Designing a binder for a charged and greasy patch on an acetyltransferase domain

How does a small protein hold a surface that is greasy in one spot and strongly positive in the next? That is the chemical problem here. The site on the target, an acetyltransferase domain containing protein, mixes hydrophobic side chains with a crowd of arginines and a lysine. A hydrophobic side chain wants to be buried away from water, while a charged one wants a partner of opposite charge or water around it. Each binder position facing this patch has to settle that question for itself.

No binder discussed here has been made or tested in a laboratory: the structures are computed models, and every effect on binding is a prediction.

Target sequence: MEKVLTFRPVTVAEVFGAPDADTLISEYMAESGNPFLPQKPNVEYYRKAEESGAFHVIGAFSGERLVGFGSFVLTVIPHYSTVTASVESVFLLKEFRRGAAGFRLINAISQAAKDAGASGIYWGCRSGSRLETLFERVPRFTRMNTVFYEALA

Starting binder, a minibinder of 90 residues: MPLEVKSFMMEDEDDDEPYYTVYILLVGPNVPNVVLILSGTDEEKILEVRDKAIELLSGVTSWEEAVEILKENEEELKEVLGEGFFFIID

Predicted complex (target, then binder):
């Protein structure tokens, strides 16, 4: 069953203060987190990045319920003198993923990054994921890089 | 010049039952690519709507024209689709 979602900018405080915040953040970290790292978000770091204008969050809502989010960091690439966005998170609770919801969240993130002054946006995803397939099949996305993780002792 | 019409289908890997999503795309300079998303559990009906939509969009020259055609035919296409999801990206 597909749910009608709405998307709007939200603050870090809104995300962590939402009625379902513990469930939402816990499921995000379990699904998307690096398994080699502690699953403890640094809320104060996010708040400081938000205050500086570098970190932005888009909320996905079913009615008044926050059921997902996307976030990005704005950076300047010195060699090109440009502002770009790097997506940190894209997440919907499992029950809200059917139909157009995921793609609409992607579009909302892109628009928010553009509105914040980014001329481009970098998307990351796990190898073999549904998101990777989407990025490969929709021509506006270009595969640029492969990322490897190395644990340091 | 006519826009190229393409499509692809994805099956949801994490569902308790098969769930299919078809993306219909317009390819050309400076267009958003996805114009229609179809989804549901009845693969045959989704593919039938896909084929009808592609035929309707054959020869379109702009995004706005494609959206108008889809909106004009939305009720007929939804009737074929049944309980599936039909979302025009306008």

On the target, the greasy part includes Ala100, Phe103, Leu134, Val138 and Pro139, and the positive part includes Lys94, Arg98, Arg104, Arg130, Arg137 and Arg140. The binder faces them with its four strands and nearby loops. Each trial below changes one or two binder residues in the parent sequence, which is the best design at that moment, and is compared with it.

Does replacing Phe8 to Tyr on strand 1, together with Phe85 to Tyr on strand 4, impair binding of this binder to the target?
Result: Yes, binding is predicted to be impaired, and the parent sequence stays as it is. In the parent, Phe8 lies against the target's Leu134, Arg137 and Val138, and Phe85 against Glu2, Gly99 and Ala100. The altered binder has no reliable modelled placement, so its new contacts cannot be read. Each Tyr adds a polar hydroxyl to a greasy ring, which may suit these surfaces less well, but the pair does not show which replacement matters.

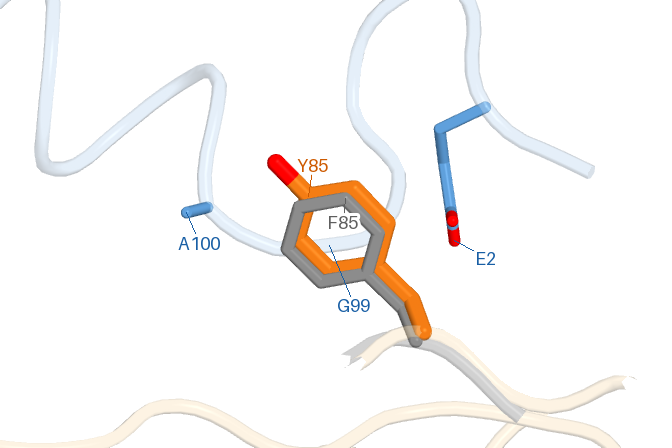
Phe85 to Tyr near the target's Glu2, Gly99 and Ala100, with the old side chain gray, the new one orange and the target's residues blue. Dashes in these pictures mark polar contacts in a single prediction; only those that persist from model to model count as bonds in the text.

Estimate whether Tyr19 to Arg on strand 2, made with Phe85 to Asp on strand 4, improves, impairs or maintains binding.
Result: It likely maintains binding, by prediction, and the parent sequence is kept. Tyr19 rests on the target's Arg98, and Arg19 still does, but now positive sits near positive. Asp85 gives up the contacts of Phe85 with Gly99 and Ala100 and lies close to Glu2, negative near negative. Binder Phe87 also loses its contact with Arg104. These like charges may be one reason why the new charges bring no gain.

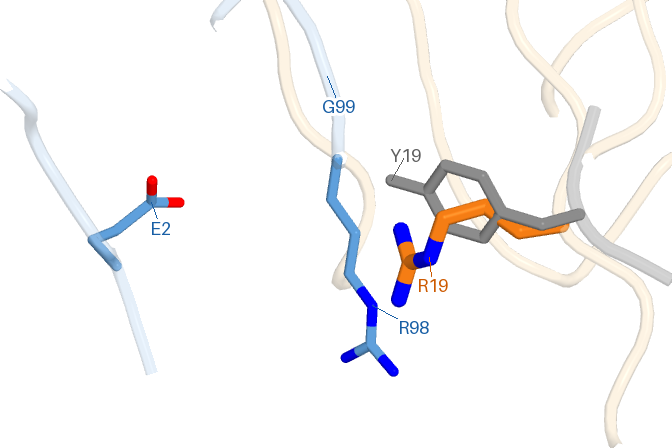
Tyr19 to Arg beside the target's Arg98, with Glu2 and Gly99 also drawn.

Determine whether binding rises after Tyr19 to Glu and Phe85 to His, at the same two positions.
Result: No, it is predicted to stay flat, and the parent sequence does not change. Glu19 keeps the contact with the target's Arg98 and adds a salt bridge to it, opposite charges meeting. His85, however, touches only Glu2, where Phe85 also covers Gly99 and Ala100. The gain at one position may be offset by the loss at the other, though the trial cannot separate them.

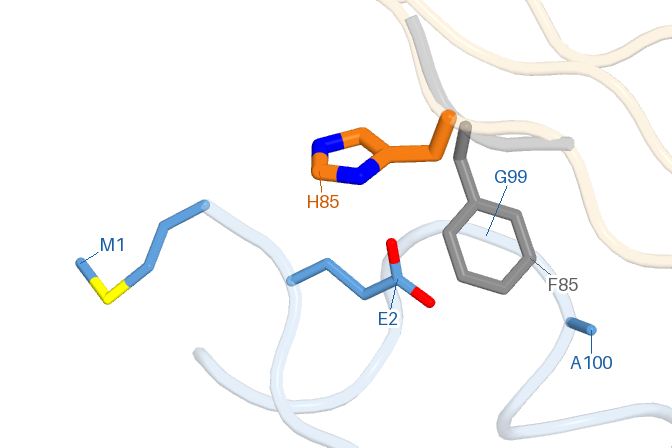
Phe85 to His near the target's Met1, Glu2, Gly99 and Ala100.

Sorry for my English, but I want to ask: after Phe8 to Trp and Met10 to Asn, both on strand 1, is the binding to the target going down?
Result: Yes, it is predicted to go down, and the parent sequence is retained. Phe8 covers Leu134, Arg137 and Val138 of the target, and its neighbor Met10 covers Arg130 and Thr133. With both replacements the model finds no dependable arrangement, so there are no new contacts to compare. Trp is bulkier than Phe, and Asn is polar where Met is greasy; either change could plausibly hurt, and neither can be singled out.

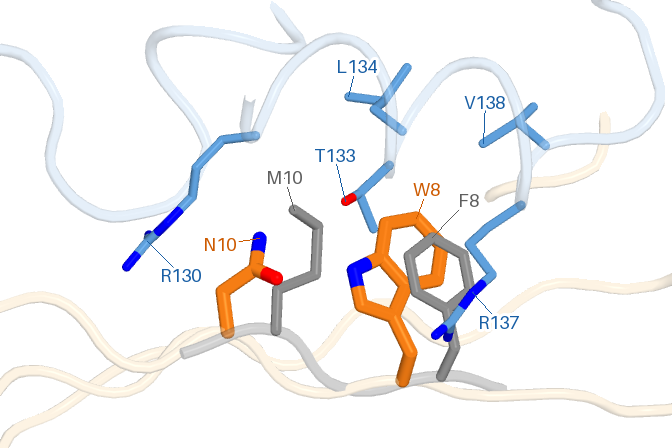
Phe8 to Trp and Met10 to Asn, facing the target's Arg130, Thr133, Leu134, Arg137 and Val138.

If we swap in Asp15 to Arg, in a loop, and Ile37 to Leu, on strand 3, does the binder hold onto the target any differently?
Result: Yes, it is predicted to lose hold, so the parent sequence remains. Asp15 forms a salt bridge with the target's Arg98, and Ile37 fills the space by Ala100 and Phe103. The changed binder again lacks a trustworthy modelled pose. Arg15 would bring positive charge to an already positive area, while Leu37 stays hydrophobic with a different shape. The charge reversal is a reasonable suspect, but this pair does not prove it.

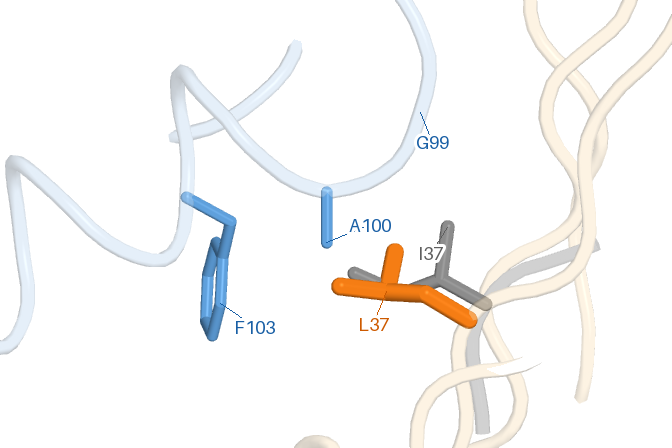
Ile37 to Leu near the target's Gly99, Ala100 and Phe103.

Is binding to the target preserved in the Phe87 to Asp variant, a single replacement on strand 4?
Result: Preserved and improved, according to the prediction, and Asp87 is carried forward into the parent sequence. Phe87 lies on the target's Ala100 and Arg104. Asp87 still touches Ala100, makes a side-chain hydrogen bond to its backbone, and forms a salt bridge with Arg104. Around it, binder Phe85 now reaches Arg98, Ile88 makes a backbone hydrogen bond to Arg104, and Ile89 meets Phe103, while Asp15 loses its salt bridge with Arg98. A negative side chain beside an arginine is the likely benefit, and here no second replacement confuses the reading.

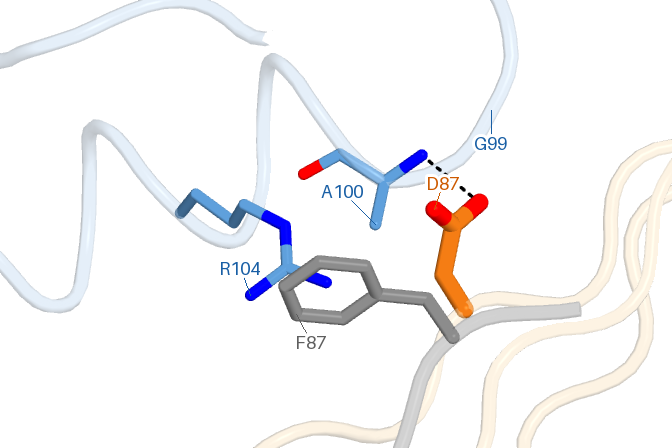
Phe87 to Asp near the target's Gly99, Ala100 and Arg104.

Does the pair Pro32 to Thr and Asn33 to Trp, in the loop after strand 2, impair binding?
Result: Yes, binding is predicted to be impaired, and the parent sequence keeps Pro32 and Asn33. Pro32 makes a backbone hydrogen bond to the target's Arg140; Thr32 touches Pro139 instead. Asn33 lies on Val138 and Pro139 and its side chain bonds to the backbone of Arg140, whereas Trp33 holds no lasting contact with the target. Met10 gains Leu134 and Tyr23 gains Phe103, evidently without rescuing the design. Trp is much larger than Asn and may simply not fit here.

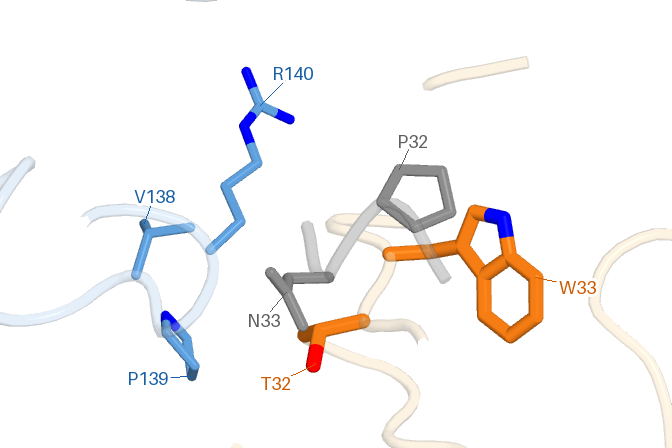
Asn33 to Trp and Pro32 to Thr near the target's Val138, Pro139 and Arg140.

Estimate what Glu11 to Thr on strand 1 and Phe85 to Ile on strand 4 do together: improve, impair or maintain binding?
Result: They likely maintain it, by prediction, and the parent sequence goes on unchanged. Residue 11 makes a backbone hydrogen bond to the target's Arg130 before and after, a contact that does not use the side chain. Ile85 keeps Arg98 and Gly99 but lets go of Glu2. Elsewhere Ile37 gains Gly99, and Asp87 loses its salt bridge with Arg104. Ile is smaller than Phe yet still hydrophobic, which may be why much of the contact at position 85 survives.

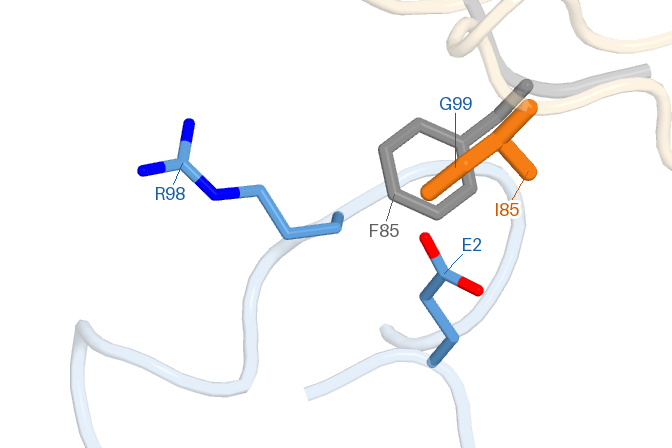
Phe85 to Ile near the target's Glu2, Arg98 and Gly99.

Determine whether binding rises after Ile88 to Leu on strand 4.
Result: No, it is predicted to stay flat, and Ile88 stays in the parent sequence. The backbone of residue 88 bonds to the target's Arg104 with either side chain. Phe85 loses its contacts with Arg98 and Gly99, with no visible cost in the prediction. Since Leu and Ile are equal in size and both hydrophobic, a small effect is unsurprising.

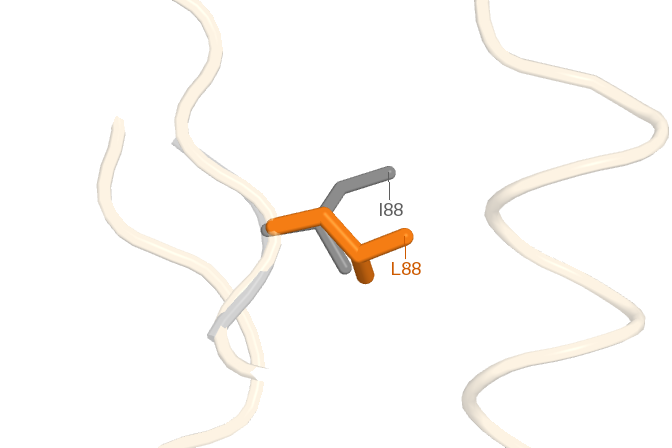
Ile88 to Leu, with no target residue close enough to be drawn.

Sorry for my English once more: after Phe8 to Trp on strand 1 and Val34 to Tyr in the loop before strand 3, is the binding going down?
Result: Yes, it is predicted to go down, and by a large margin; the parent sequence is untouched. Trp8 gains Thr133 and Leu134 and keeps Arg137, but leaves Val138. Tyr34 touches the same Phe103 and Val138 as Val34 does. Ile37 gains Gly99, while Leu25 loses Val138, Asn33 loses its bond to the backbone of Arg140, and Asp87 loses its salt bridge with Arg104. Two larger side chains may be pushing their neighbors out of place, though we cannot say which does more.

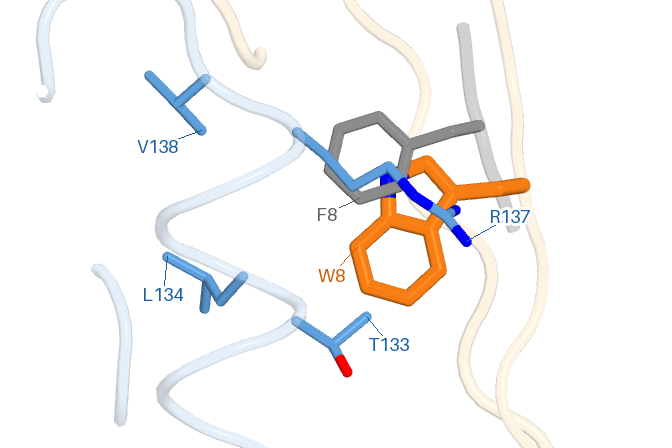
Phe8 to Trp near the target's Thr133, Leu134, Arg137 and Val138.

If we swap in Asn33 to Asp, in the loop, and Phe85 to Asp, on strand 4, does the binder hold on any differently?
Result: Yes, it is predicted to hold on better, and both replacements enter the parent sequence. Asp33 keeps Val138 and Pro139, adds contact with the target's Arg140 and forms a salt bridge with it. Asp85 has only light contact with Arg98 and Gly99 and no longer meets Glu2, and Pro32 loses its backbone bond to Arg140. Negative charge facing arginine is a likely help at position 33, but the share of each replacement is unknown.

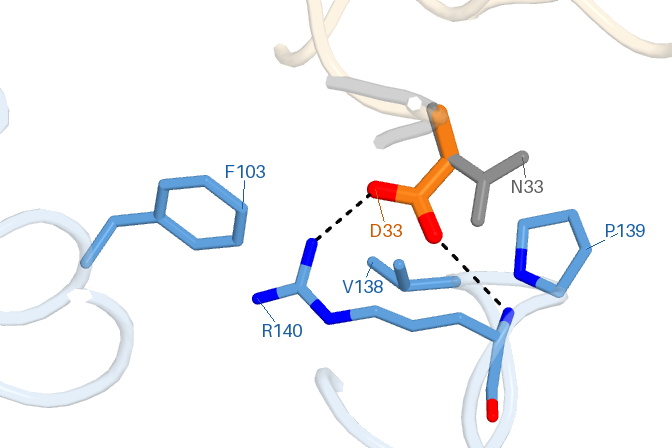
Asn33 to Asp near the target's Phe103, Val138, Pro139 and Arg140.

Is binding preserved with Met10 to Ile on strand 1 and Tyr19 to Phe on strand 2?
Result: Preserved and improved, by prediction, and both replacements join the parent sequence. Ile10 touches the same Arg130 and Thr133 of the target as Met10. Phe19 stays on Arg98 but gives up the bond that Tyr19 makes to the backbone of Gly99. Meanwhile Ser39 makes a side-chain bond to that backbone, Asp15 forms a salt bridge with Lys94, and Ile37 reaches Gly99. These contacts elsewhere may account for the gain; the pair does not tell us which replacement brings them.

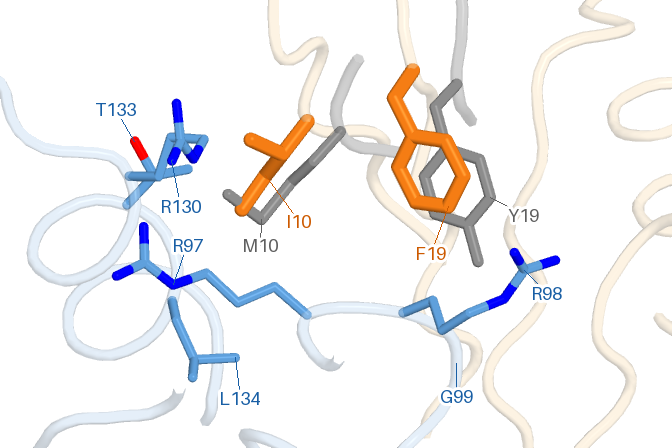
Met10 to Ile and Tyr19 to Phe, with the target's Arg97, Arg98, Gly99, Arg130, Thr133 and Leu134 drawn.

Does Pro32 to Ser in the loop, together with Val80 to Ile on helix 2, impair binding?
Result: No; binding is predicted to be left intact, neither better nor worse, and the parent sequence stands. Ser32 gains contact with the target's Pro139, where Pro32 has no stable one. Residue 80 does not touch the target before or after. Glu83 gains a backbone bond to Arg98, and Asp33 loses Val138. These small exchanges may roughly cancel.

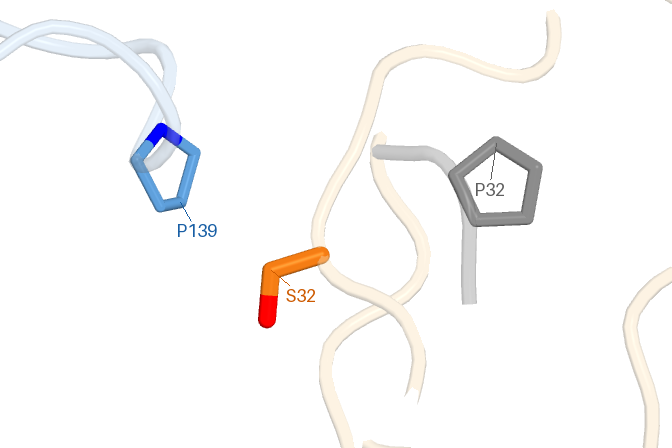
Pro32 to Ser near the target's Pro139, with the old binder laid onto the new pose.

Estimate the effect of Pro32 to Ser alone: does it improve, impair or maintain binding?
Result: It likely maintains binding, by prediction, and Pro32 is kept in the parent sequence. Ser32 again touches the target's Pro139, and Asp33 again loses Val138. So the small trade in the loop appears without any change at position 80, and a modest contact gained for one lost may explain the level result.

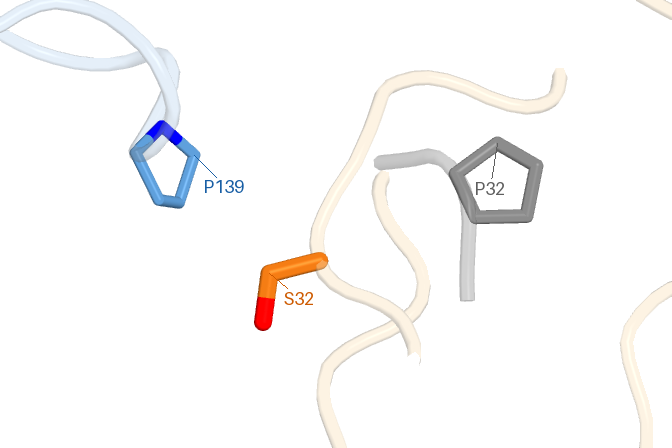
Pro32 to Ser alone near the target's Pro139, with the old binder laid onto the new pose.

Determine whether binding rises after Val27 to Asp, near the end of strand 2.
Result: No, it is predicted to stay flat, and the parent sequence keeps Val27. Neither Val27 nor Asp27 has a lasting contact with the target. A new negative charge with no partner in reach probably has little to offer here.

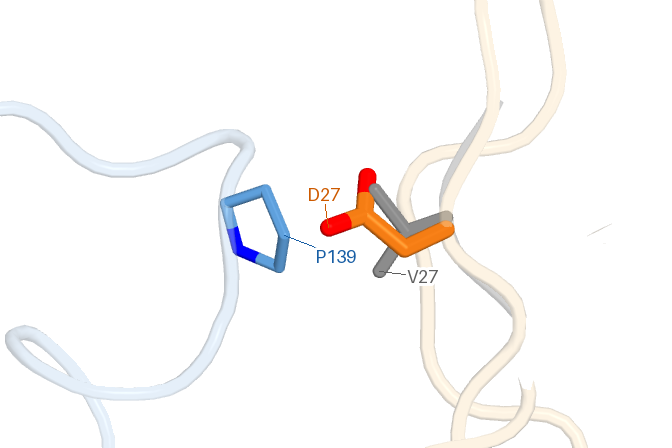
Val27 to Asp, with the target's Pro139 drawn.

The best design is therefore the parent sequence that holds Ile10, Phe19, Asp33, Asp85 and Asp87. It is predicted to bind far better than the starting binder.

Final binder: MPLEVKSFMIEDEDDDEPFYTVYILLVGPNVPDVVLILSGTDEEKILEVRDKAIELLSGVTSWEEAVEILKENEEELKEVLGEGDFDIID

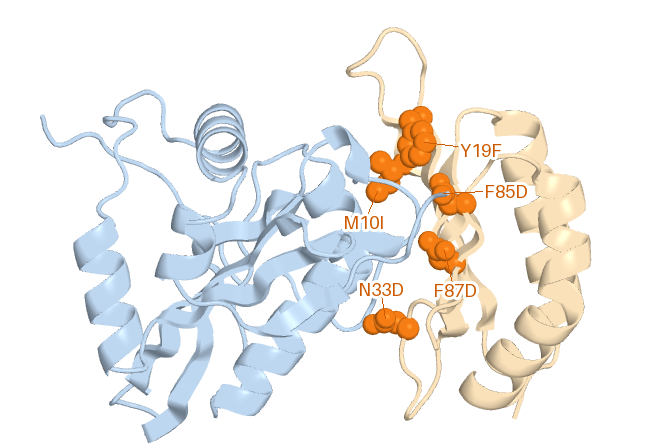
The whole final complex, with the target pale blue, the binder pale orange, and the side chains that differ from the start as orange spheres.

What, then, does this target want from a binder? The predictions favor a hydrophobic core with acids around it. In the final model, Phe8, Tyr23, Leu25, Val34 and Ile37 cover the greasy surface formed by Ala100, Phe103, Leu134, Val138 and Pro139, and Ile10 lies by Arg130 and Thr133. Keep Phe at position 8: Tyr and Trp there appear only in weaker designs, though always with a second replacement. Larger Tyr34, polar Asn10 and reshaped Leu37 carry the same warning and the same doubt.

Next to the arginines, the predictions favor negative side chains of modest size. Asp87 has the clearest support because it is tested alone, even though its salt bridge with Arg104 is absent from the final model. Asp33 pairs with Arg140 and Asp85 with Arg98, but they arrive together, and Asp85 alongside Arg19 brings no gain. Asp15, now paired with Lys94, is best left acidic, since Arg15 belongs to a weaker pair. Position 19 accepts several side chains, with Phe in the favored design. Avoid bulky Trp at position 33, and expect little from Ser32, Leu88 or Asp27. An acid helps most, it seems, where a positive partner is within reach.